# An antibody Fv against a Rotaria DUF4476 domain

The starting design was an antibody Fv whose heavy chain (HC) and light chain (LC) sat across helices and loops of a DUF4476 domain-containing protein from Rotaria. All structures were modelled, and every verdict on binding came from a computed score for the interface, not from measurement.

Target sequence: MNSMAFDSLVDSVNETGFSNDRVDIIKTTISAAGIVSPSQVAQLLDLIQFSDGKLEVAKWAFDYIHYYDRALYPSVVGKALPFSDAKAELNEHIRRY

Starting design: VH: QVQLLESGGKLVKPGGSLRLSCAASGFTFSKSRMIWIRQAPGKGLEWISYISGDGSYIIYADSLMGRFTISRDNAKNSLYLQMNSLRTEDTAVYYCARLSPIKIGGRWYGEVLVHWGQGTLVTVSS VL: DIVMTQSPLSLPVTPGEPASISCRSSQSLRGSYGNSYLEWYLQKPGQSPQLLIYLASNRFSGVPDRFSGSGSGTDFTLKISRVEAEDAGVYYCMQNMQDTFTFGGGTKVEIK

Predicted starting complex, target first:
Amino acid sequence: MNSMAFDSLVDSVNETGFSNDRVDIIKTTISAAGIVSPSQVAQLLDLIQFSDGKLEVAKWAFDYIHYYDRALYPSVVGKALPFSDAKAELNEHIRRY
Amino acid sequence: QVQLLESGGKLVKPGGSLRLSCAASGFTFSKSRMIWIRQAPGKGLEWISYISGDGSYIIYADSLMGRFTISRDNAKNSLYLQMNSLRTEDTAVYYCARLSPIKIGGRWYGEVLVHWGQGTLVTVSS
Amino acid sequence: DIVMTQSPLSLPVTPGEPASISCRSSQSLRGSYGNSYLEWYLQKPGQSPQLLIYLASNRFSGVPDRFSGSGSGTDFTLKISRVEAEDAGVYYCMQNMQDTFTFGGGTKVEIK
């Protein structure tokens, strides 16, 4: 997404208390923007406190990654996931594409 | 006013089962991540299990070896702990606790354990 | 798992004197927000634990200003500038960074 829209999303997330509400705002905004980069997803995951929310966004956002950037997703976004089983679940999700 | 009230603690024989309840009020229960924590007599605090607001994500402390099950009923504002294959070392006061978001200078930072119940005593003895 | 180590285990204190409690984690508690996910609790005799400090250094609402938290990363300190009789109890540090909630072993503060 463009940098202005991304900065506005980050501001909205920082104004939101519950981790699950942060997940909802991120998913809604990515869907409305229609595109997001792997680097932007990794930054958004850092604003989510719990691994279930991080993984949910990581799996959700893959549909909105430009085709040419998808090869970078496991390395860029996977580093923002705290546990090896969460990384494995993300990689399995990606493999189905 | 946030309230958490544990119940169901009693004397149980080793190998037995027991279900603890935590009644919640004064907050949106379905949005809150919940935790069970225990304290053996004269010992420190030990977390047991954590459950997400909708119940879809659950983590247990490794030391429990699959003997305990956390659950919630958001329609009844209730959190549960099912304990099976009880051992004498499971003797403890069991607390439920709520993770709540904290605001600093107009910004939200994270969820921390603000609200604790009074605890319920489980005694496992022959 | 993150291991939390507290010292001392027991801390007898004369009323009006300062107290200092140390907590060390086996790995950095520094999160994506730049804060350290370290909390301090006091459990008074016969009571449930109560939150004193969150995010390493922030006093929870209603906590007297004689309590202060400091540190970041792996090394943290709780200080009481002048201990009062009501401060007696067991102090716990806790991490809540990795979907687990590991407590330190506790420090018993006793009023001499």

Numbering runs sequentially along each chain, not by an antibody scheme. CDR-H3 lay along target N14 to S19, while both chains gathered around target F50. HC K31 and HC R33 formed salt bridges with target D21 and D52, respectively. The LC reached target D46, L47, S51 and F83. Each candidate was built from, and compared with, the best design so far, called the parent.

## CDR-H3 and the LC edge

The first candidate combined HC R107G and HC E111Q. HC R107 had hydrogen-bonded to target N14. HC E111 had rested against target F18 and F50, bonding to the backbone of target S19 through its side chain and to target Q49 through its own backbone. The changes were predicted to hurt binding badly. The model could not place the variant reliably, leaving either substitution a suspect.

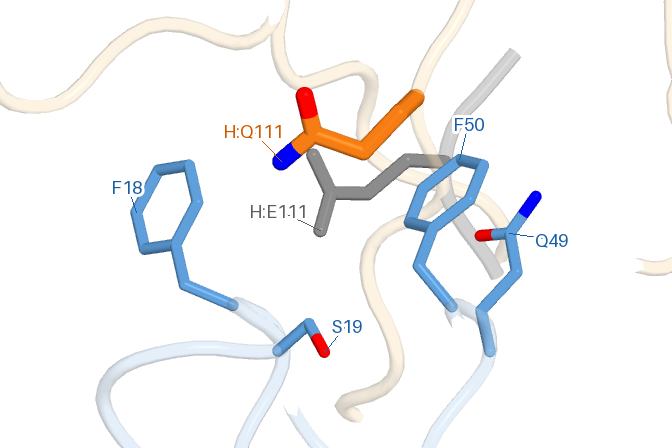
HC E111Q near target F18, S19, Q49 and F50, with the old side chain gray, the new one orange and target residues blue. Each close-up shows one of several predicted models, with close polar atoms joined by dashes; the text follows the consensus of the predictions, so the two can differ.

Next came LC S36N, at a position without stable target contact, and LC Q98H, where glutamine had leaned on target F83. Predicted affinity stayed about the same, and the parent was retained. The histidine reached target P82 as well as F83, and LC Y33 picked up target D46, but extra contact brought no clear benefit.

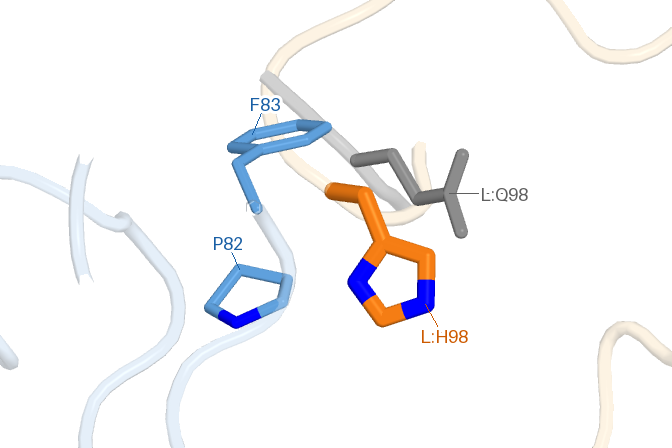
LC Q98H beside target P82 and F83.

## The HC loops around target F18 and F50

HC S52H replaced a serine that grazed target D52, while HC E111N shortened and neutralized the glutamate bonded to target S19. In predicted binding, the parent held a large advantage. No dependable pose emerged. Asparagine may have lacked the necessary reach, or histidine may have crowded CDR-H2.

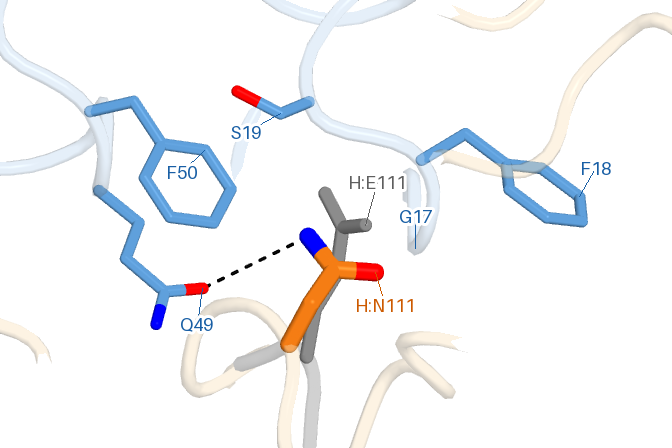
HC E111N with target G17, F18, S19, Q49 and F50.

HC R33N was paired with LC S32R. Besides its salt bridge, HC R33 had bonded to target N20 and lain against target F50; LC S32 had touched target D46. The pair sharply weakened predicted binding, and the pose became uncertain. A short, neutral asparagine cannot form that salt bridge, a plausible cause, although the new LC arginine could also have interfered.

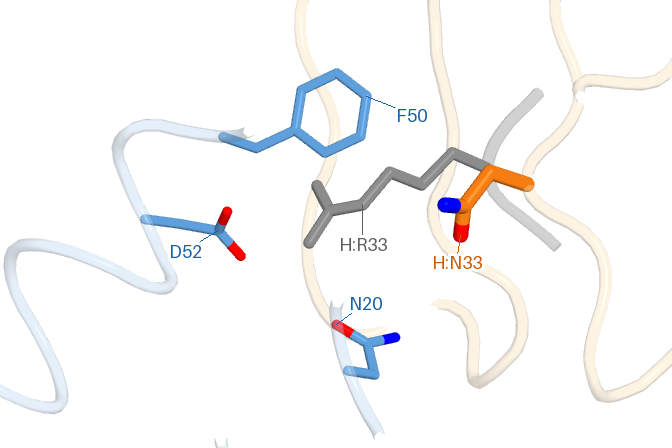
HC R33N with target N20, F50 and D52.

The following candidate carried HC S32F and HC W108I. The serine had only brushed target F18. The tryptophan had covered target E15, T16 and G17, bonded to the backbone of E15, and used its own backbone to bond to target N14 and R22. Predicted affinity fell steeply, with no trustworthy placement. Isoleucine probably could not replace the broad indole ring, though the phenylalanine's share was unknown.

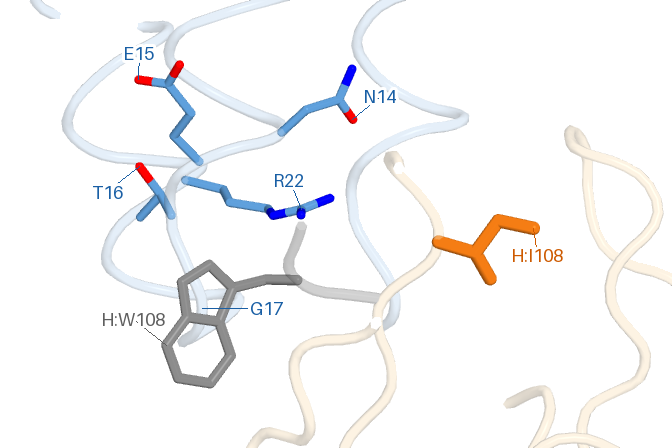
HC W108I, laid onto the parent's pose, with target N14, E15, T16, G17 and R22.

HC P101S replaced a proline nestled against target G17 and F18, and LC Y37T changed a residue with no persistent target contact. The predicted comparison favored the parent. Serine gained a hydrogen bond to the backbone of target G17, but both it and HC K31 lost contact with target F18. A polar bond seemed a poor trade for proline's nonpolar ring and rigidity.

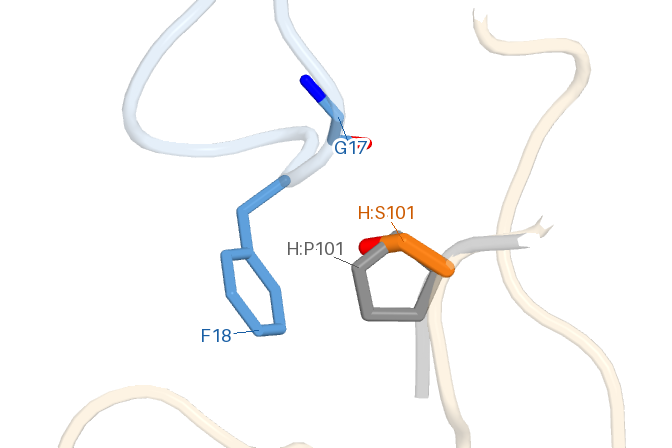
HC P101S beside target G17 and F18.

HC S32Y and HC L99F placed aromatic rings where serine had skimmed target F18 and leucine had met target F50. The changes helped predicted binding, and this candidate became the parent. The tyrosine settled against target F18, and the phenylalanine kept the F50 contact. LC F101, T100 and Y33 also gained contact with target F50, F83 and D46, respectively. The larger rings likely enclosed the target's phenylalanines more fully, though neither substitution was tested alone.

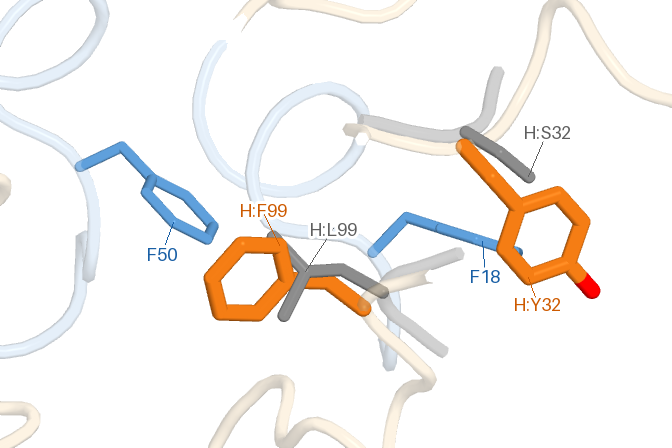
HC L99F and HC S32Y with target F18 and F50.

HC S52Y enlarged the serine at the fringe of target D52, and HC W108Y exchanged the ring covering target E15 to G17. Predicted affinity dropped heavily, and the model found no convincing pose. Either an aromatic ring alone was not enough at HC 108, or HC 52 had little room, as the earlier histidine had also suggested.

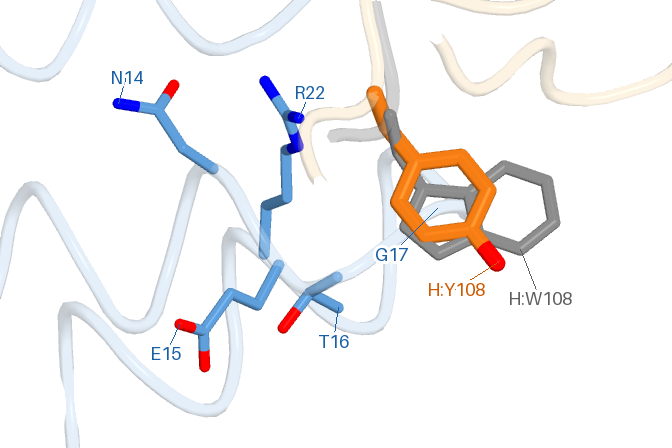
HC W108Y with target N14, E15, T16, G17 and R22.

HC F99I removed a ring from target F50, while HC E111R reversed the charge beside target F18 and S19. The parent came out far ahead in predicted binding. Isoleucine scarcely reached target F50, and LC F101 lost it. Arginine bonded to the backbone of target Q49 but gave up F18 and S19. Hydrogen bonds from HC R33 to target N20 and LC N96 to target Q49 also vanished, suggesting that the whole center had loosened.

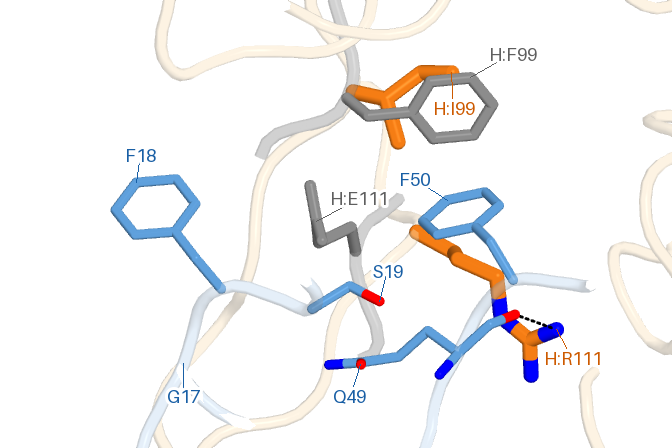
HC E111R and HC F99I with target G17, F18, S19, Q49 and F50.

## CDR-H2, CDR-L1 and the center between them

HC G53D added a side chain where glycine had made no steady contact, and LC Y33Q replaced a tyrosine lying on target D46 and L47. Together they improved predicted binding and were carried forward. The aspartate hydrogen-bonded to target N20, whereas the glutamine only grazed the tyrosine's former partners. The new bond was the more visible explanation, but removing the ring may have contributed.

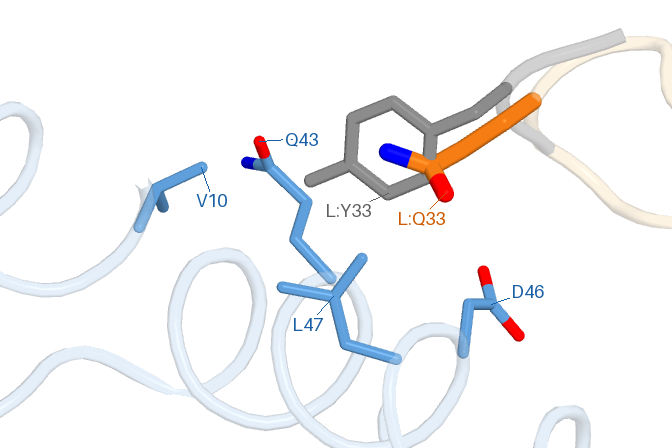
LC Y33Q with target V10, Q43, D46 and L47.

HC E111Q, altering the glutamate at target F18 and S19, was then combined with LC G31N, at a glycine lacking regular target contact. Predicted affinity went down sharply. Glutamine kept target Q49 and F50 but lost F18 and the S19 bond, and the salt bridge from HC K31 to target D21 broke. The asparagine merely brushed target D46. A neutral amide is a weaker hydrogen-bond acceptor than a carboxylate, which may explain why similar size was not enough.

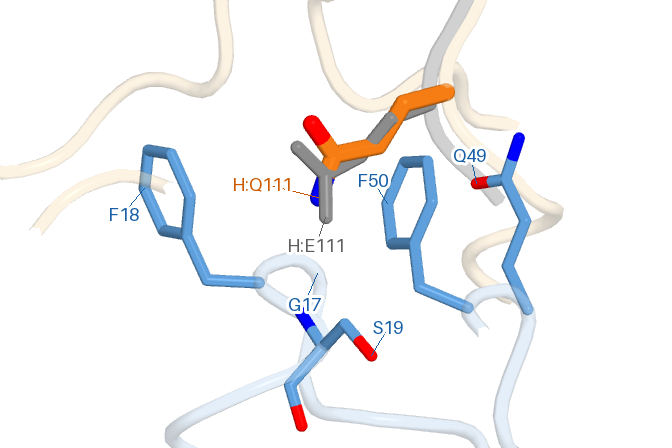
HC E111Q with target G17, F18, S19, Q49 and F50.

HC E111I made that same position nonpolar, and LC Q33W enlarged the residue skimming target D46 and L47. The predicted advantage lay heavily with the parent. Tryptophan spread over target V10, Q43 and L47 and bonded to the Q43 backbone. However, isoleucine lost target F18 and S19, and HC K31 let go of target F18 and D21. Gains at the edge apparently could not repay losses at the center.

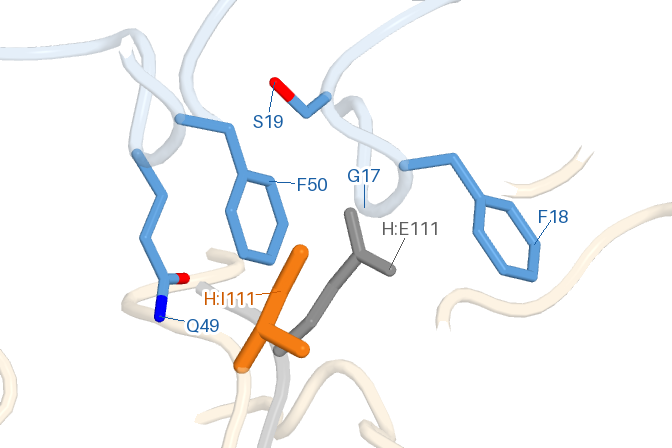
HC E111I with target G17, F18, S19, Q49 and F50.

## CDR-L3 and the HC contacts

HC R107Q changed the arginine bonded to target N14. LC D99V replaced an aspartate that touched target F50 and F83 and bonded to both the side chain and backbone of target S51, despite lying near the like-charged target D52. The changes were very damaging to predicted binding. Valine touched target D52 and held S51 only through its own backbone. The glutamine lost target N14, as did HC W108, and HC Y50 lost target F50. The lost bonds likely outweighed any relief of charge repulsion.

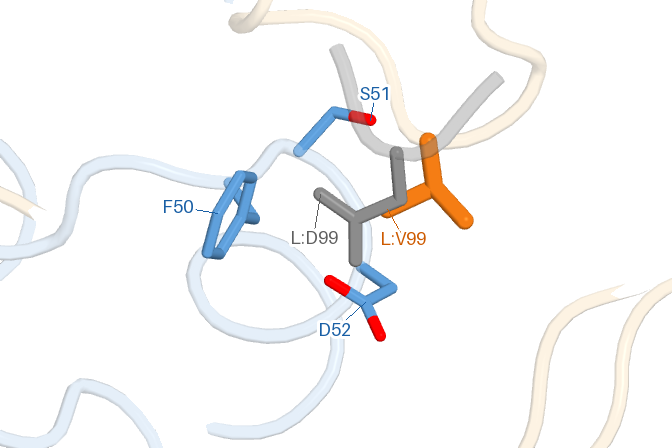
LC D99V with target F50, S51 and D52, the parent laid onto the new pose.

HC Y57F removed the hydroxyl from a ring resting on target D52, and HC E111Q again neutralized the glutamate at target F18 and S19. Predicted affinity declined steeply. The phenylalanine preserved its contact, while glutamine again lost target F18 and S19. With so mild a partner substitution, this pointed most clearly to the glutamate's importance.

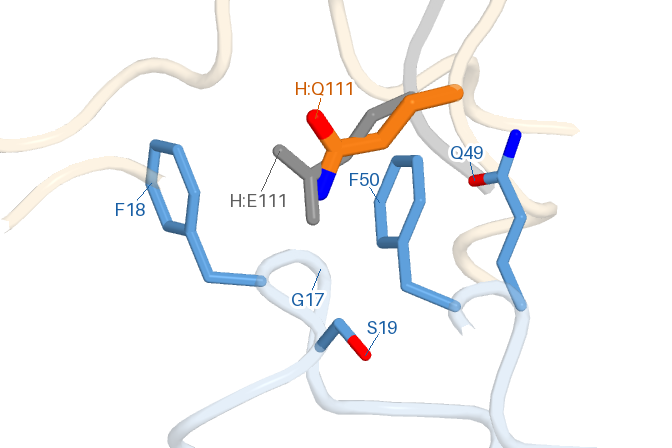
HC E111Q among target G17, F18, S19, Q49 and F50.

LC M97R replaced a methionine with no lasting target contact, and LC Q98I replaced the glutamine on target F83. The predicted advantage went to the variant, which became the parent. Arginine formed a salt bridge with target D46, despite the nearby positive charge of target K54, and isoleucine shifted to target P82. HC I59, HC Y57 and LC S32 gained contacts with target F83, S51 and D46, respectively. Charge pairing and nonpolar contact with the proline may both have helped.

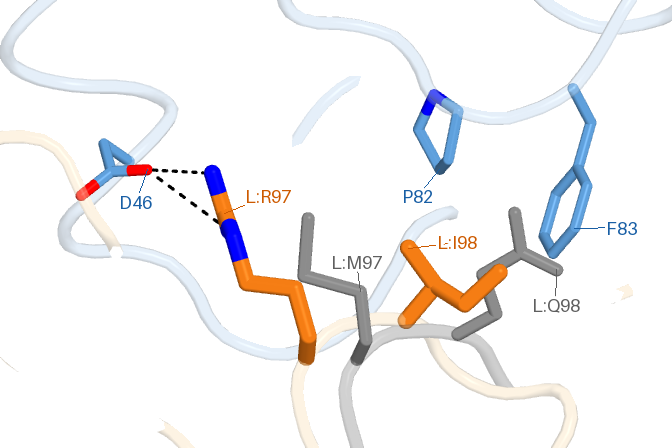
LC Q98I and LC M97R with target D46, P82 and F83.

## The assembled interface

That candidate was the best overall, with a confidently modelled interface and far better predicted binding than the start. It carried HC S32Y, G53D and L99F, plus LC Y33Q, M97R and Q98I.

Final design: VH: QVQLLESGGKLVKPGGSLRLSCAASGFTFSKYRMIWIRQAPGKGLEWISYISDDGSYIIYADSLMGRFTISRDNAKNSLYLQMNSLRTEDTAVYYCARFSPIKIGGRWYGEVLVHWGQGTLVTVSS VL: DIVMTQSPLSLPVTPGEPASISCRSSQSLRGSQGNSYLEWYLQKPGQSPQLLIYLASNRFSGVPDRFSGSGSGTDFTLKISRVEAEDAGVYYCMQNRIDTFTFGGGTKVEIK

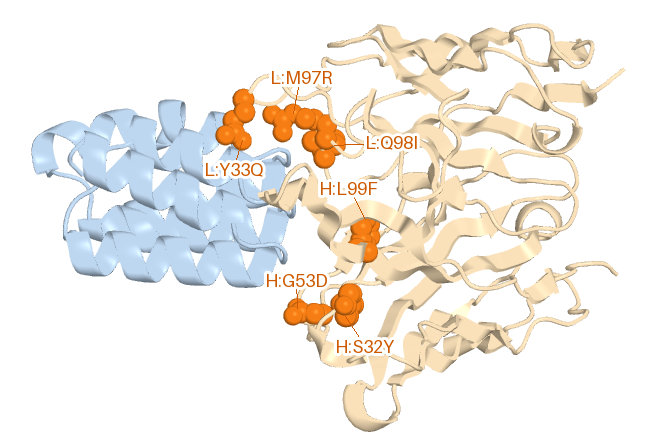
The final complex, with the target pale blue, the binder pale orange and side chains that differ from the start as orange spheres.

## What this target wants

Because substitutions came in pairs, preferences at single positions remain inferences. The predictions favored enclosing target F18 and F50 with rings: tyrosine at HC 32, phenylalanine at HC 99 and proline at HC 101. They most consistently favored glutamate at HC 111, bonded to the backbone of target S19. They also supported keeping HC W108 over target E15 to G17, HC R107 at target N14, HC R33 at target D52 and LC D99 at target S51.

Around that center, the favored designs offered aspartate at HC 53 for target N20, arginine at LC 97 for target D46 and isoleucine at LC 98 for target P82, with no need for a ring at LC 33. The predictions argued against bulk at HC 52, smaller side chains at HC 108, and trading the central hydrogen bonds for more contact at the edge.